# Shaping a nanobody against Rhizopus EFG1

EFG1 is an rRNA-processing protein, here from the fungus Rhizopus, and the sequence used may cover just one domain of it. The site is a mostly helical surface, where glutamates, lysines and glutamines mingle with hydrophobic side chains.

Target sequence: MAFVNQQQQQQQRQGGFKRKRNNNAEVPESSSKIKKRIRDINRTLNKKNKDTLSAQAIIELKRKLRTLQYELGERVIDDKEQKMATKYHAVKHFERKKTERKINQIEKQLKEENDSEKKRELQVKLEEFKLNMLYIRNYPKTVPYVSLYPKDNENDEKSVARKQRILQEIKTALEKGDKSLREFTKSYRDKYREKLIKQGIIIIEPLAEDEEQQQQQEEGKEDEDDFFEK

Starting nanobody (VHH): QVQLVESGGGLVQAGGSLRLSCAASGSPLSLYSTGWYRQAPGKQRELVAAITVFGRPIYADSVKGRFTLSRDNAKNTVYLQMNSLKPEDTAVYYCNVLLFGSYWGQGTQVTVSS

The two are predicted to dock like this:
Amino acid sequence: MAFVNQQQQQQQRQGGFKRKRNNNAEVPESSSKIKKRIRDINRTLNKKNKDTLSAQAIIELKRKLRTLQYELGERVIDDKEQKMATKYHAVKHFERKKTERKINQIEKQLKEENDSEKKRELQVKLEEFKLNMLYIRNYPKTVPYVSLYPKDNENDEKSVARKQRILQEIKTALEKGDKSLREFTKSYRDKYREKLIKQGIIIIEPLAEDEEQQQQQEEGKEDEDDFFEK
Amino acid sequence: QVQLVESGGGLVQAGGSLRLSCAASGSPLSLYSTGWYRQAPGKQRELVAAITVFGRPIYADSVKGRFTLSRDNAKNTVYLQMNSLKPEDTAVYYCNVLLFGSYWGQGTQVTVSS
């Protein structure tokens, strides 16, 4: 059986879910442990006896440093996404179940309904709940969730605007196809990464192969500050 | 919430045309399914035409081929173009959002004389 390559982290498997077969990087380490390894390499590169290291050894240490810096950035973003998932798990679960139940109920009623007017009303309701399901399933993982079915009728204008914007973005991506919807989800992670780099929270030395990601972040940067405001 | 205002009603002879407008504020109409309803004297309010959140129009059988629904997202307005009007189309016409509806407004009167 062919192994799944860890280089496919964007399209095949997120993070290290199926990469436990790699001995040296088999398990993604915590951000704390990655930070310790970075400090150790920096200490080695800054010692007075650097002359005991070959030029090749220095190059290899610098390459490892860049790899660890990239991995640290990914763990920081993963930690943010997990924090948001934990915080909003219950409300998203309830809203998904509610929306799913409504869809199933309407689909069953459509099969049994003979009145043309009632069928038309049911068809309209079905499409709205299907959009609601797409919102719940595709809501950006780095952004605080805004409830579709608020209990207490709270209407924070900033949250309502965020909900409307994300709904419109999902609708637009859906019209362009499934690939565009996956790209929509990734774009919010990329925007958050660029925000952290800009703030100095993540330090990743740019490499030629990474300039394409930087260009994509520049194109979508203008709205991201509203979404990531604490 | 979304607020809706109907307009464009009037008196017209059978066979004539009218265009009704439903202007919205407070929220983009593209995020809702929007429908036109009508209520004739002594009858229940009925759905005449709706445009779904995905942009698919739906018509009552009594108006198919005569009425056309459209949406202008830039103006945040839904239109009902009514052609080949019949005296049976006489009613107060209302617009509303279907799943998360607002209060019913005053509506706009359409009167079709023979």

All structures and binding effects here are computed, and none is measured in an experiment. Residues are numbered sequentially along each chain, without an antibody numbering scheme. Each design makes a swap or two in the template, the best nanobody so far.

## The CDR2 and CDR3 loops

The first design combines F54D in CDR2 with F100G in CDR3, and predicted affinity falls. In the template, F54 rests against the target's E127, L131 and L174, while F100 only grazes the target's E128. The variant cannot be placed reliably, so its contacts are unknown. Trading an aromatic ring for a negative charge beside leucines and a glutamate is plausibly costly, but the glycine may contribute too.

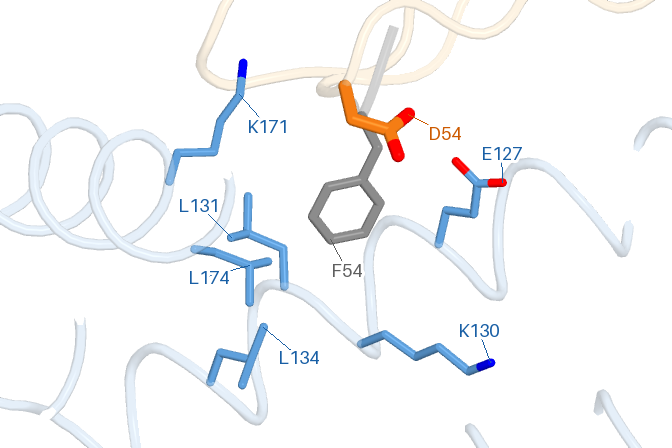
F54D, with the variant laid onto the template's pose, shows the old side chain in gray, the new in orange and target residues including E127, L131 and L174 in blue. Dashes in these pictures mark polar contacts in a single prediction; only those that persist from model to model count as bonds in the text.

G101P, in CDR3, gives a better predicted binder. Neither glycine nor proline keeps steady contact with the target, and the nearby binder residue L99 loses its packing against the target's E128, so contacts do not explain the gain. Proline restricts the backbone and may favor a useful loop shape. G101P joins the template.

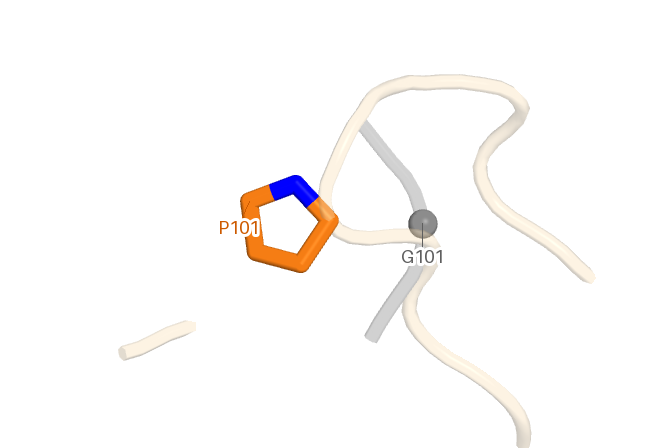
G101P is shown with the old binder laid onto the new pose and no target residue near enough to draw.

## Around CDR1 and the target's glutamines

With L31D in CDR1 and R56H in CDR2, predicted affinity falls sharply. The template's L31 nestles against Q164, L167 and Q168 on a target helix, and its R56 forms a salt bridge with the target's E127. No dependable pose emerges for the variant. Aspartate is a poor substitute for a greasy side chain, and histidine is mostly uncharged, so either swap could be responsible.

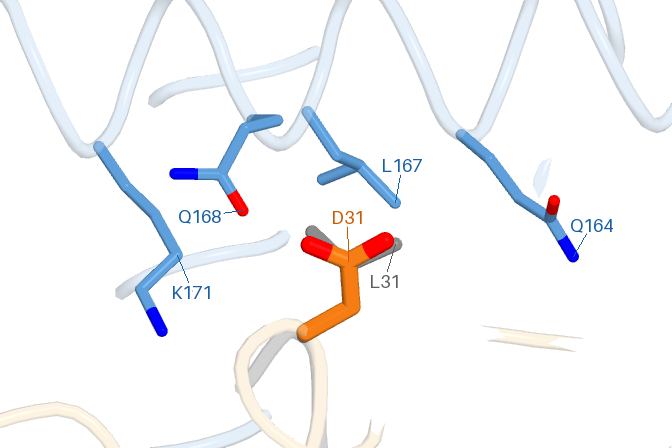
L31D is shown with the variant laid onto the template's pose, beside target residues Q164, L167, Q168 and K171.

S27H, in CDR1, leaves predicted affinity about the same. Histidine hydrogen-bonds to the target's Q164 just as serine does, although the binder's S33 loses its packing against the target's E128. Either polar side chain seems able to do this job, and the template keeps serine.

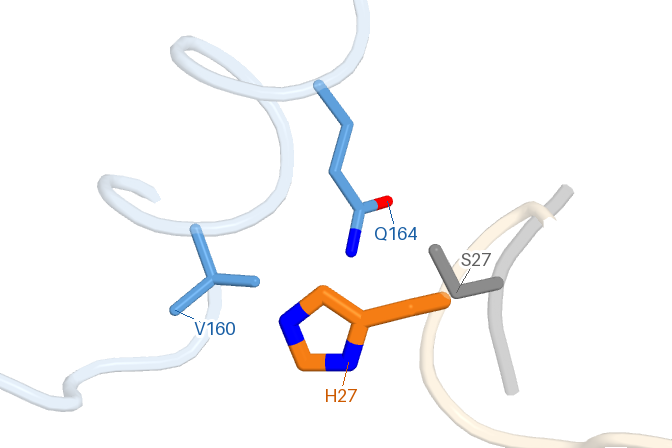
S27H appears beside the target's V160 and Q164.

## Along the target's acidic helix

Pairing I58L in CDR2 with L98N in CDR3 makes a far better predicted binder. Where I58 leans on the target's R120, L58 only brushes R120, Q123 and V124. At binder position 98, leucine lies against the target's V124 and E128, whereas asparagine stays against E128 and hydrogen-bonds to it. The binder's F100 also gains packing with the target's E128 and N132.

An amide plausibly suits this acidic neighbor better than a hydrocarbon does, but neither swap is tested alone. Both enter the template.

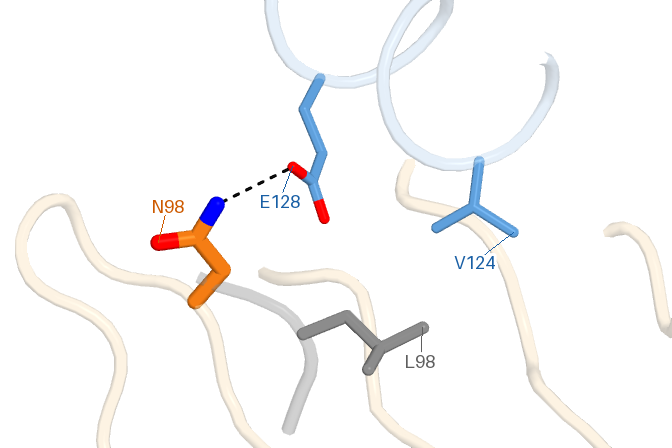
L98N is drawn with the target's V124 and E128.

F100L, in CDR3, yields a poorer predicted binder. By now the phenylalanine ring touches the target's E128, F129, N132 and Y149, while leucine finds no lasting contact. Hydrophobicity alone seems insufficient here: the broad ring probably reaches aromatic partners that leucine cannot. F100 stays.

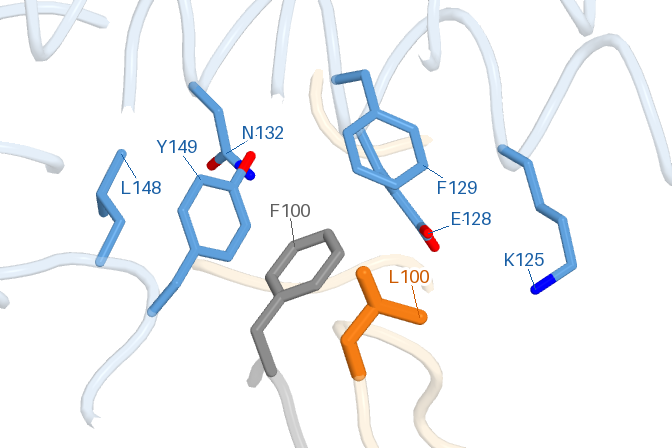
F100L is shown with target residues including E128, F129, N132 and Y149.

## CDR1, CDR2 and their charged neighbors

Predicted affinity holds roughly level when L31V in CDR1 accompanies G55D in CDR2. The shorter valine keeps the target's L167 and Q168 but loses Q164 and a backbone hydrogen bond to K171. Glycine at binder position 55 has no steady partner, while aspartate forms a salt bridge with the target's K171, close to the like-charged E175.

Elsewhere, the binder's R71 comes near the target's K171, another positive charge, and the binder's F100 loses its packing with the target's E128. Gains and losses may cancel, and the template is unchanged.

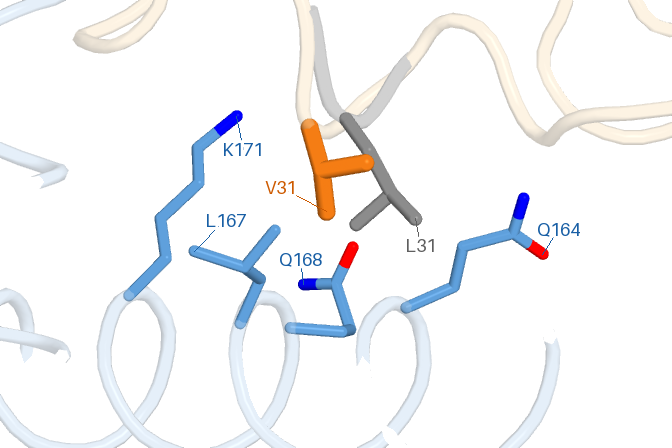
L31V appears with the target's Q164, L167, Q168 and K171.

G26K in CDR1 plus R56S in CDR2 produces a much poorer predicted binder. Binder position 26 merely skims the target's Q164 with either residue. At position 56, the salt bridge to the target's E127 gives way to a faint touch from serine. That lost charge pair is the likelier cause, though the swaps are not separated.

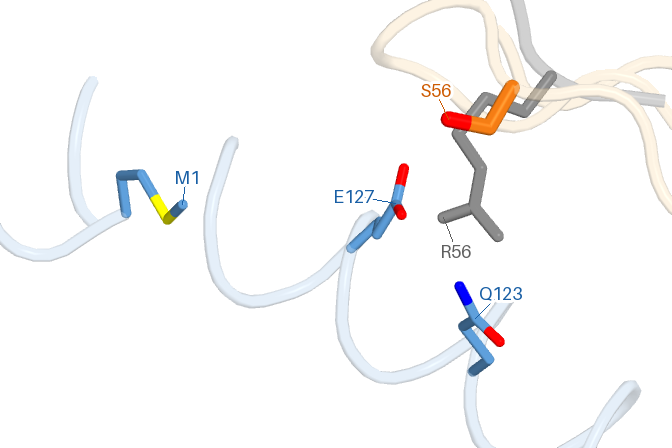
R56S is drawn near the target's M1, Q123 and E127.

The CDR2 swaps R56H and L58F send predicted affinity steeply down. Histidine still lies against the target's E127 and hydrogen-bonds to it, but the salt bridge is gone. Phenylalanine turns leucine's light contact with the target's R120, Q123 and V124 into fuller packing. Either these contacts cannot replace arginine's charge, or the larger ring carries a cost of its own.

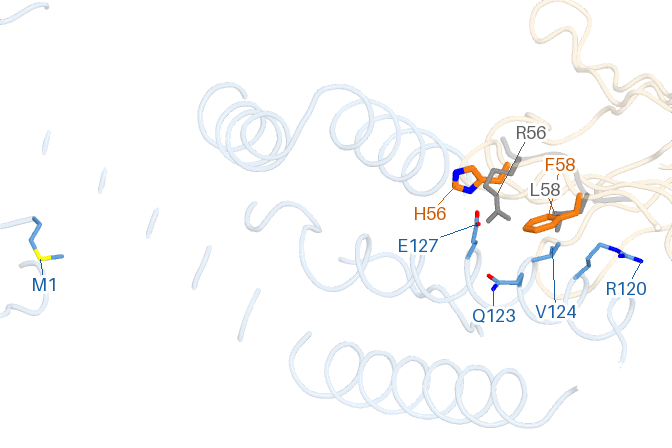
L58F and R56H are shown with target residues including R120, Q123, V124 and E127.

A design with S33A in CDR1 and R56I in CDR2 is a far poorer predicted binder. Alanine remains against the target's E128 but lacks serine's hydrogen bond, and isoleucine hardly reaches E127, arginine's salt-bridge partner. In CDR3, N98 loses its hydrogen bond to the target's E128, and F100 its packing with the target's E128 and N132.

Every design that replaces R56 fares much worse, which points to the salt bridge, although each carries a second swap. The template retains both S33 and R56.

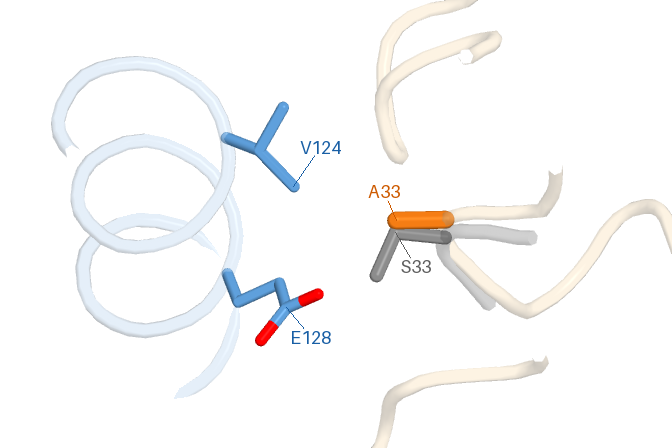
S33A appears beside the target's V124 and E128.

When S30T and L31F are made together in CDR1, predicted affinity falls. Both positions keep their backbone hydrogen bonds to the target's K171, and phenylalanine meets Q164, L167 and Q168 as leucine does. The binder's Y32 gains contact with the target's L131 and N132, while the binder's T52 loses the target's V124. These shifts do not clearly explain the decline, and neither swap is kept.

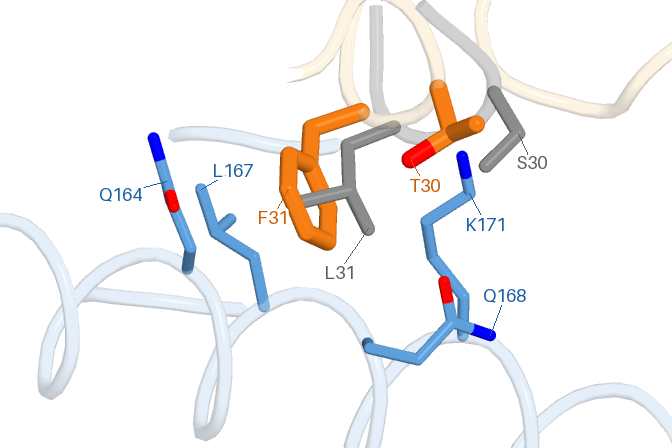
L31F and S30T are drawn with the target's Q164, L167, Q168 and K171.

With Y32N in CDR1 and G55D in CDR2, predicted affinity rises. Tyrosine lies against the target's L167, whereas asparagine has no regular partner. Aspartate again supplies what glycine cannot, a salt bridge to the target's K171, despite nearby E175.

The wider interface shifts too. The binder's Y37 gains a hydrogen bond to the target's E121, and its F54 and L99 settle against the target's L174 and V124, respectively. Meanwhile, the binder's S27 and N98 lose their hydrogen bonds, and its L47 leaves E121. Since G55D brings no net gain alongside L31V, the salt bridge cannot take sole credit. Both swaps join the template.

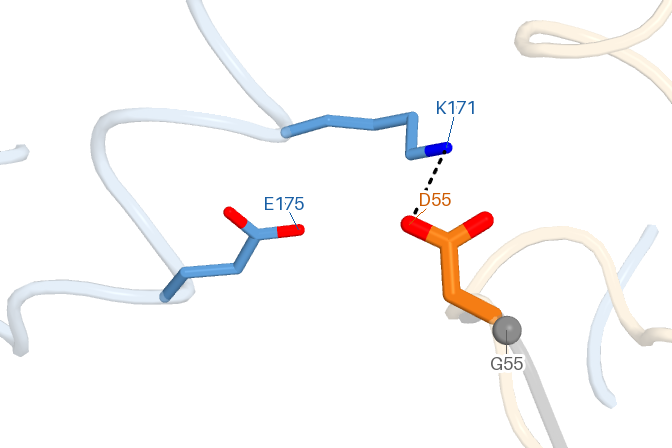
G55D is shown beside the target's K171 and E175.

## Nonpolar contacts in CDR3 and CDR1

L99E, in CDR3, makes a poorer predicted binder. Leucine fits against the target's E121, V124 and K125, with a backbone hydrogen bond to E128. Glutamate holds none of these contacts, and the binder also loses the Y37 hydrogen bond and F54's contact with the target's L174. A negative charge is probably unwelcome among the target's glutamates, so leucine stays.

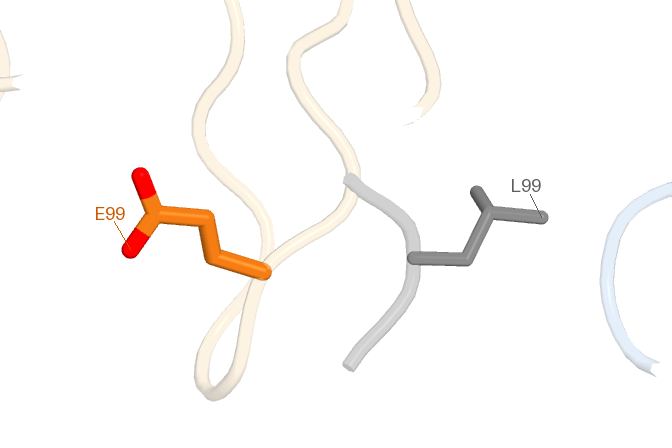
L99E is shown with the old binder laid onto the new pose and no target residue close enough to include.

After P28R in CDR1, predicted affinity falls a long way. Proline sits against the target's Q164, while the arginine variant has no trustworthy pose from which to read contacts. Proline may brace the loop, or arginine may be too bulky here. The template keeps P28.

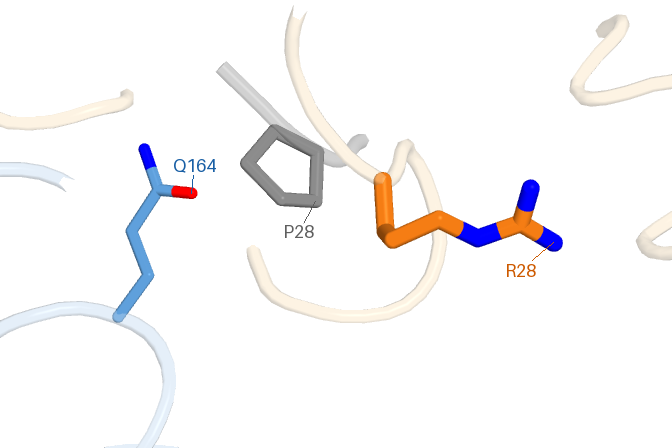
P28R is drawn with the target's Q164.

## What this target wants

The best design overall carries Y32N, G55D, I58L, L98N and G101P. It is a far better predicted binder than the starting nanobody, and its interface is modelled with confidence.

Final sequence: QVQLVESGGGLVQAGGSLRLSCAASGSPLSLNSTGWYRQAPGKQRELVAAITVFDRPLYADSVKGRFTLSRDNAKNTVYLQMNSLKPEDTAVYYCNVNLFPSYWGQGTQVTVSS

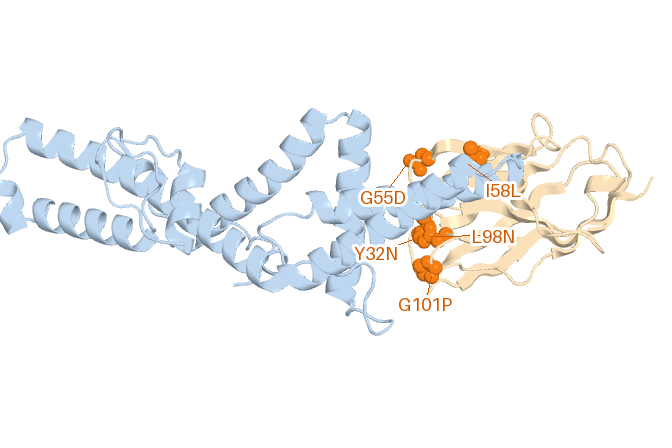
The whole final complex shows the target in pale blue and the binder in pale orange, with side chains that differ from the start as orange spheres.

The predictions favor a CDR2 that combines complementary charges with hydrophobic cover. That means arginine at binder position 56 for the target's E127 and, less certainly, aspartate at 55 for its K171. Beside them, the binder's V53 and F54 cover the patch around the target's L131.

In CDR3, single swaps support leucine at 99, an aromatic ring at 100 and proline at 101. Small polar side chains at 33 and 98 appear to suit the target's E128, though the evidence comes from paired swaps, and N98 shares its gain with L58. In CDR1, the predictions favor proline at 28 and, more tentatively, a medium-sized aliphatic residue at 31 against the target's L167 and Q168.

They argue against removing the charge at binder position 56, shrinking the ring at 100, or placing arginine at 28. An acidic side chain is also best avoided at 99, and probably at 31 and 54, where nonpolar side chains lie against the target's helices.